Q: What are the two sequences?

A: The target is a DUF86 domain-containing protein from a Thermoprotei archaeon: MKLNWKEIKKLCIIRLKHLLNLLEKYGYSCKLTINDIEIWFSAPTFYPNIIPDVELDALLLHEIIELCEIKKMKIPLTHDIFIKYSNEVELAHAISLRIQLPIAMDFKWKKFIRTYAKLIREYLNEDLPEHIRNTYRKILNEYQEALKLIS

The starting minibinder is: FFMFARHAQVEFYAFLSRLKERIRRRAGSGNFLELLTPEERREVREKMRRILEKYRAKAKFFYLSEDEVEQVVDELRRFLRRMFRELMSEN

A model of the two together, with the target as the first chain:
């Protein structure tokens, strides 16, 4: 059964309390409302109708952390956030990948770690600003080491 | 995956913004869709084609079937056409 991003939004809402409690156990605090999630998934951006084949909670947690980081940056959640604040969203994405990795290792989310390591490797082939490239090189190294440790 | 899709969107938005500035300099105001020259229309089609080809090449890394790759590329094409229509219809 294939999920779509509408259903991912609904699952984020349904599991919000559980996912925030999980993050708190790992020392990560944030406050999200259901409205924050509604805005995040409704802002105009391309969402392909194909969901990555990774552990469901890994995907949900990634979105929750990314949104938490956006709120911590005090960036307005507006309909043009992905265009107007694309640099900040990319930073939030990178931070989310680093925060969730210890959790993914404990839960043995091998599909998530393997898939995102491949995505980062391909992203590093893009013409990136040097500081973004360096950030993703570090994250890639961390994900590759994690795969060795949980195999 | 989300990163590549977002990058395509931002790239096309930047291209259209520069094109609107060019037209605004030439004509001031008006419906940008009606003010596009044939050459500018070709530039839009070529830019969209290059973005879609780049995205198609990257879809392999999602372990998608050929049908799934074409589905995602078609979805991106429709999104870029919508963006073009909406951004170029504004004064």

Q: Where do they meet?

A: The binder's first helix reaches the target's E66, I83 and E90, its second lies against K118 to E126, and its third covers the loop from T45 to I50. All structures and binding effects here are computed, not measured.

Q: What does Y55→F do in the binder's second helix?

A: It is predicted to be beneficial and enters the working design. Tyrosine rests on the target's F46, while phenylalanine makes no steady contact, so the contacts leave the gain unexplained.

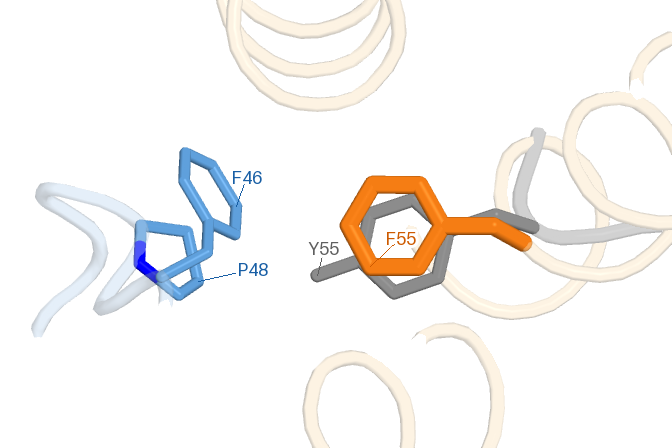
Y55→F near the target's F46 and P48, with the old side chain gray, the new one orange and target residues blue. The close-ups each come from a single predicted structure, whose polar contacts are dashed; only those that persist from model to model count as bonds in the text.

Q: And M3→N, Y13→P and K58→Q together?

A: The variant scores far below the working design, with no reliable pose. It replaces M3's packing on the target's E90, H93 and Y123, Y13's on I83, and K58's salt bridges to E122 and E126. Proline can also break a helix, but no single cause is isolated.

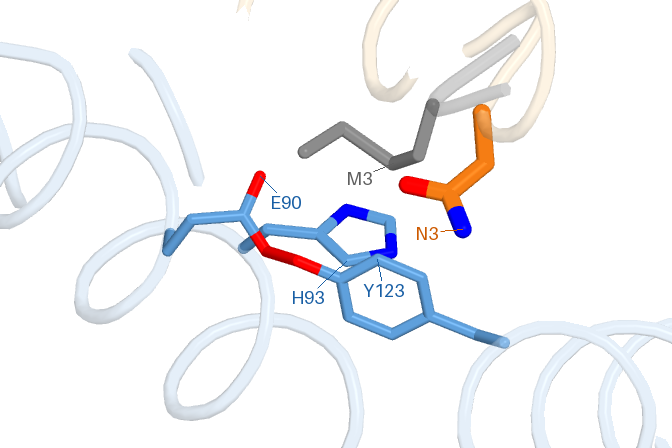
M3→N beside the target's E90, H93 and Y123.

Q: What about V72→L in the third helix?

A: It is predicted to be strongly beneficial and is kept. Valine touches the target's P48 and I50; leucine touches F46 and P48, probably filling this nonpolar patch better. The binder's F1 also gains packing on the target's L59 and hydrogen bonds from its backbone to E63 and Y116.

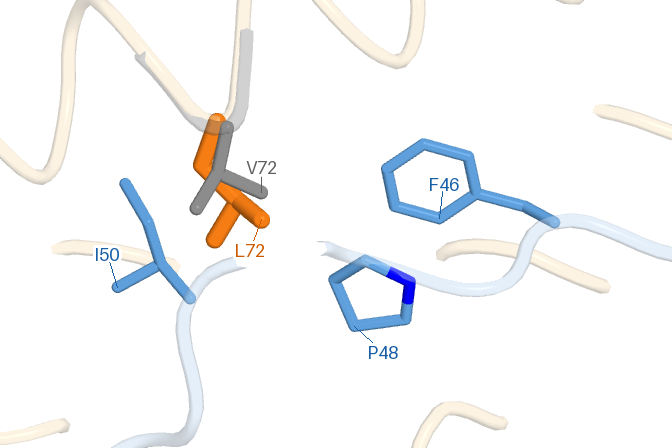
V72→L by the target's F46, P48 and I50, with the old binder overlaid on the new pose.

Q: How do F2→T, H7→F and Y63→D fare together?

A: They score far below the working design. F2 loses its packing on the target's P48 and P52, H7 its hydrogen bond to E90, and Y63 its contact with D53 and K111. The replacements only graze the target, and any could be responsible.

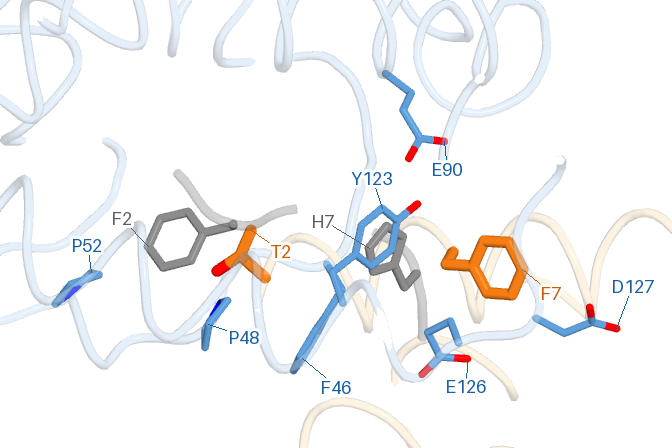
H7→F and F2→T among the target's P48, P52, E90 and Y123.

Q: What happens with Q9→G?

A: The prediction is strongly deleterious, leaving no dependable pose. Glutamine hydrogen-bonds to the target's T45 and P44 backbone and lies against I83. Glycine offers no side chain and may loosen the first helix.

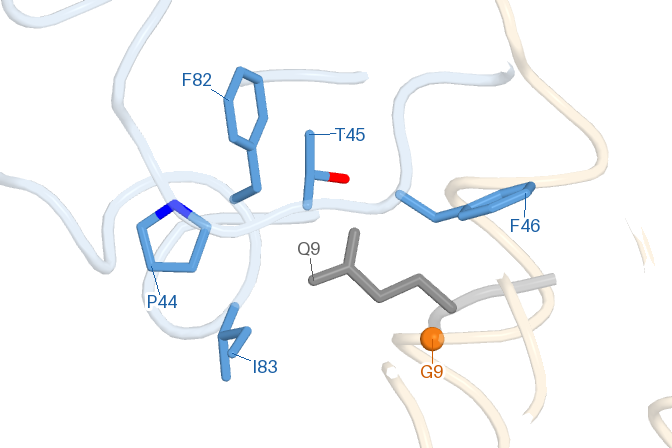
Q9→G near the target's P44, T45 and I83.

Q: And F1→W at the binder's tip?

A: It scores far below the working design. Tryptophan keeps the target's P52 and hydrogen-bonds to the I50 backbone, but loses L59, E63 and Y116. The larger ring may not fit where phenylalanine sits.

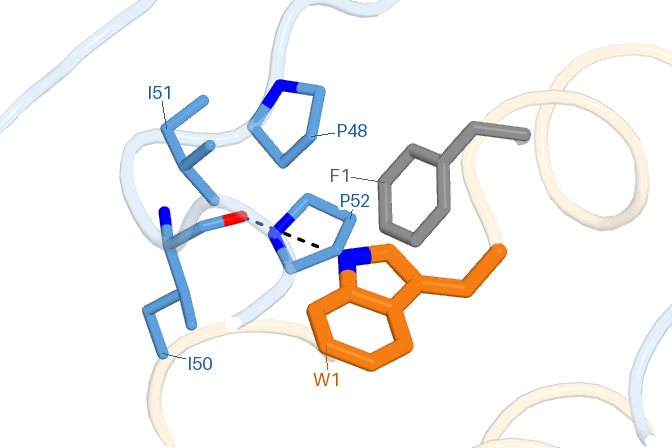
F1→W by the target's I50 and P52, with the old binder overlaid on the new pose.

Q: What of V10→N, F55→I and F62→S?

A: Together they are predicted to be strongly deleterious. Position 10 hardly touches the target either way, and position 55 loses the contact with F46 that it has in the working design. F62 nestles among the target's P52, V54, T115, Y116 and L119, while serine only brushes K118. That loss is the likeliest cause, though it is not isolated.

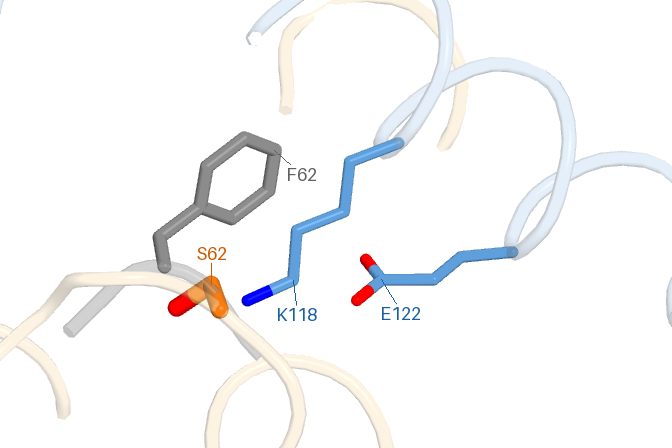
F62→S near the target's K118 and E122, with the old binder overlaid on the new pose.

Q: Does E68→Q matter?

A: It scores far below the working design. Both side chains rest on the target's I50, so local contacts do not explain the drop. Farther away, the binder's F1 loses the target's L59, E63 and Y116.

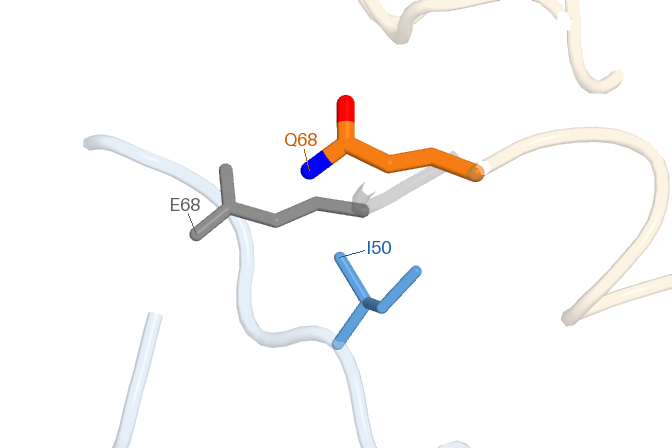
E68→Q beside the target's I50.

Q: How about L72→K?

A: A strongly deleterious effect is predicted. Lysine touches the target's P48 and I50 but leaves F46, and the pose shifts. A charge probably suits this nonpolar patch poorly.

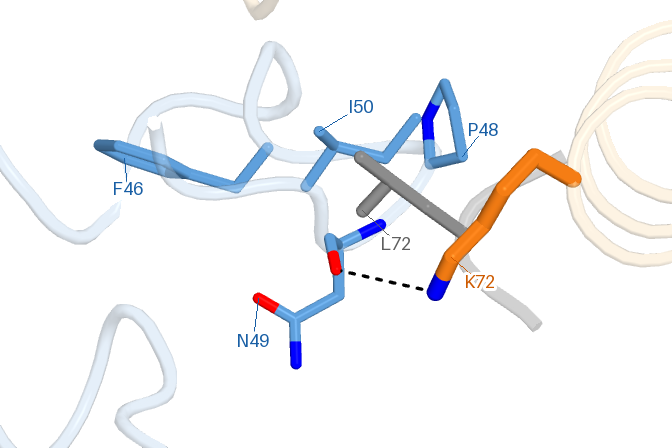
L72→K against the target's F46, P48 and I50.

Q: And F62→W?

A: It scores below the working design. Tryptophan keeps the target's P52 and L119 and adds I51, but gives up V54, T115 and Y116, suggesting that the smaller ring fits better.

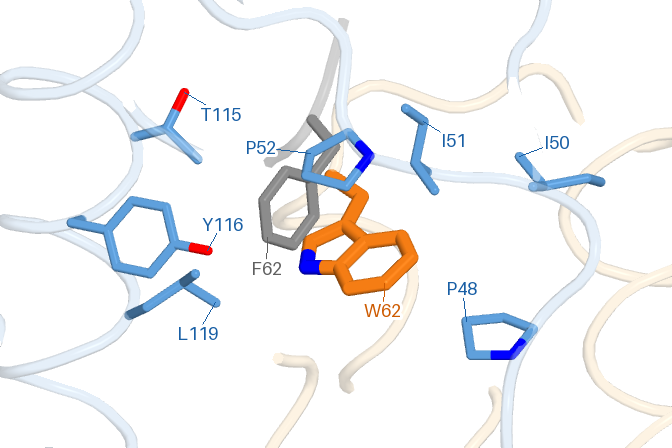
F62→W among the target's I51, P52, T115, Y116 and L119.

Q: What does Q71→V do?

A: It is predicted to be strongly deleterious. Glutamine lies against the target's I50, which valine scarcely reaches. Length may matter here, and valine is also less suited to a helix.

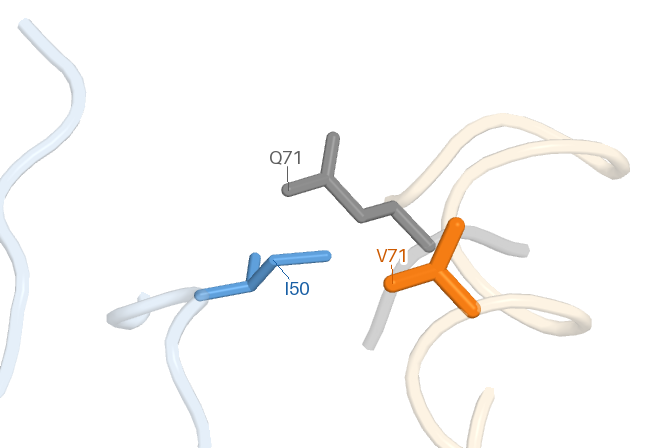
Q71→V beside the target's I50.

Q: What about E75→R?

A: It falls far below the working design, and no pose is trustworthy. Glutamate packs against the target's F46 and N49 and hydrogen-bonds to the N49 backbone. Arginine, longer and a donor rather than an acceptor, probably cannot reproduce that arrangement.

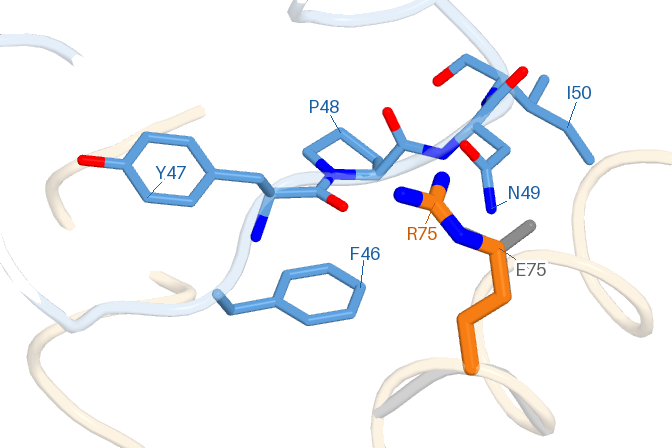
E75→R by the target's F46 and N49, with the variant overlaid on the earlier pose.

Q: And K58→Y?

A: It is predicted to be neutral, so lysine stays. Tyrosine keeps the packing on the target's L119 and E122, adds Y123, and trades the E126 salt bridge for a hydrogen bond. The exchanges seem to balance.

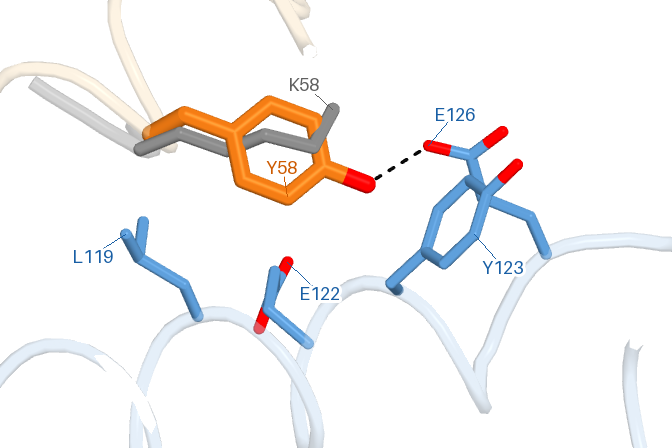
K58→Y among the target's L119, E122, Y123 and E126.

Q: How does Y13→Q fare?

A: The variant scores far below the working design and has no reliable pose. Tyrosine covers the target's I83, and glutamine presumably offers that nonpolar side chain too little surface.

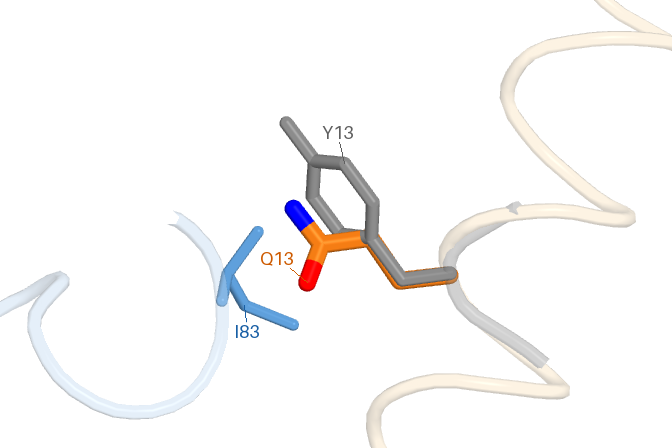
Y13→Q near the target's I83, with the variant overlaid on the earlier pose.

Q: What happens with R6→Q?

A: It is predicted to be strongly deleterious. Glutamine still touches the target's F82 and hydrogen-bonds to its backbone, but loses V89 and the salt bridge to E66. Arginine's reach and charge both appear useful.

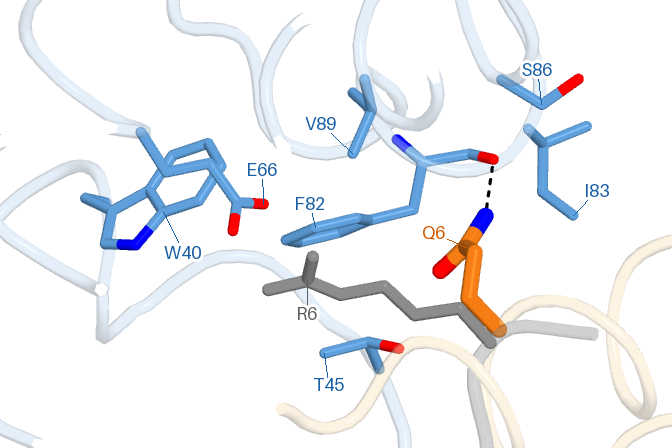
R6→Q among the target's E66, F82 and V89.

Q: And L76→W?

A: It scores far below the working design, without a credible pose. Leucine sits against the target's F46, where tryptophan may be too bulky.

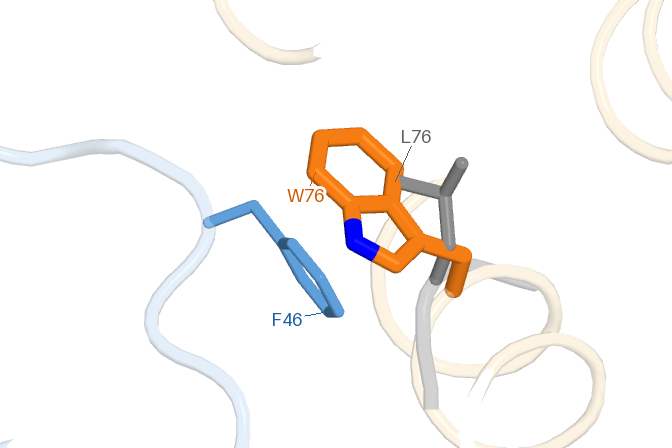
L76→W by the target's F46, with the variant overlaid on the earlier pose.

Q: What about M3→H, K58→R and Q71→R together?

A: The combination is predicted to be beneficial and becomes the working design. H3 keeps methionine's packing on the target's V89, E90, H93 and Y123 and adds a hydrogen bond to E90. R58 keeps the E126 salt bridge and adds both a salt bridge and a backbone hydrogen bond with E122. R71 still rests on I50. The binder's F2 also gains the target's W5, I8 and F41, while F1 loses L59 and E63. The added polar bonds may help, but no mutation can take the credit alone.

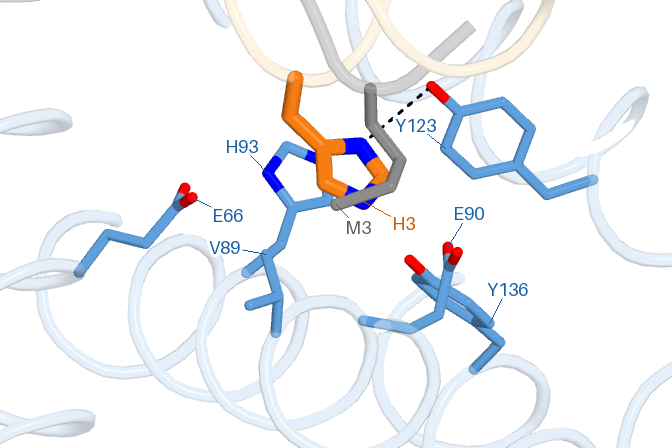
M3→H among the target's V89, E90, H93 and Y123.

Q: What does Y13→Q do in this background?

A: It is again predicted to be strongly deleterious. Glutamine does touch the target's I83 here, but the hydrogen bonds from the binder's H7 to the target's E90 and from R58 to the E122 backbone disappear. The ring may help seat the whole binder.

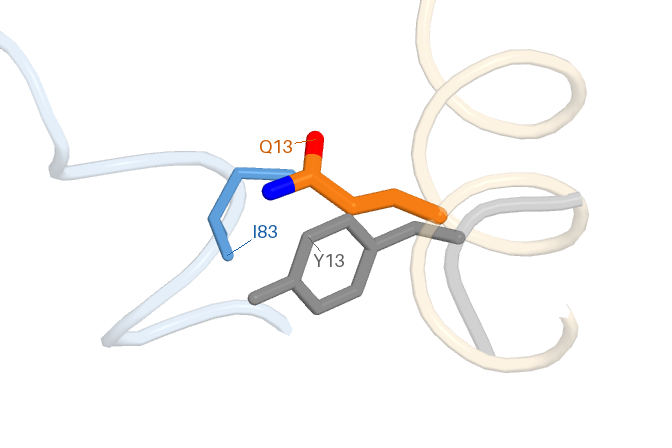
Y13→Q against the target's I83.

Q: Which design is best overall?

A: The one carrying M3→H, Y55→F, K58→R, Q71→R and V72→L, which scores far above the start and has a confidently predicted interface: FFHFARHAQVEFYAFLSRLKERIRRRAGSGNFLELLTPEERREVREKMRRILEKFRARAKFFYLSEDEVERLVDELRRFLRRMFRELMSEN

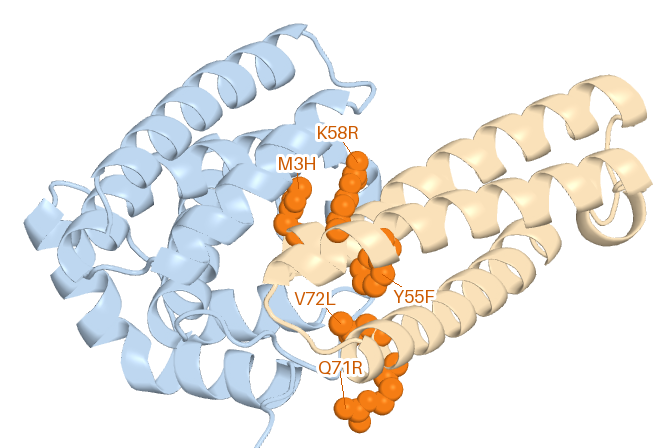
The final complex, with the target pale blue, the binder pale orange and side chains that differ from the start as orange spheres.

Q: What does this target want from a binder?

A: The predictions favor well-fitted nonpolar side chains along the target's F46 to P52 loop: phenylalanine at binder positions 1 and 62, and leucine at 72 and 76. They also favor tyrosine at 13 over the target's I83, and phenylalanine over tyrosine at 55.

The favored polar anchors are the binder's R6 to the target's E66, Q9 to T45, and E75 to the N49 backbone, with glutamate also preferred at 68. Position 58 suits a long side chain that can bond to the target's E126, and 71 one that reaches I50. H3, R58 and R71 are supported only as a set.

The predictions argue against tryptophan at binder positions 1, 62 and 76, lysine at 72, arginine at 75, glutamine at 13 or 68, and shortening the side chains at 6, 9 or 71.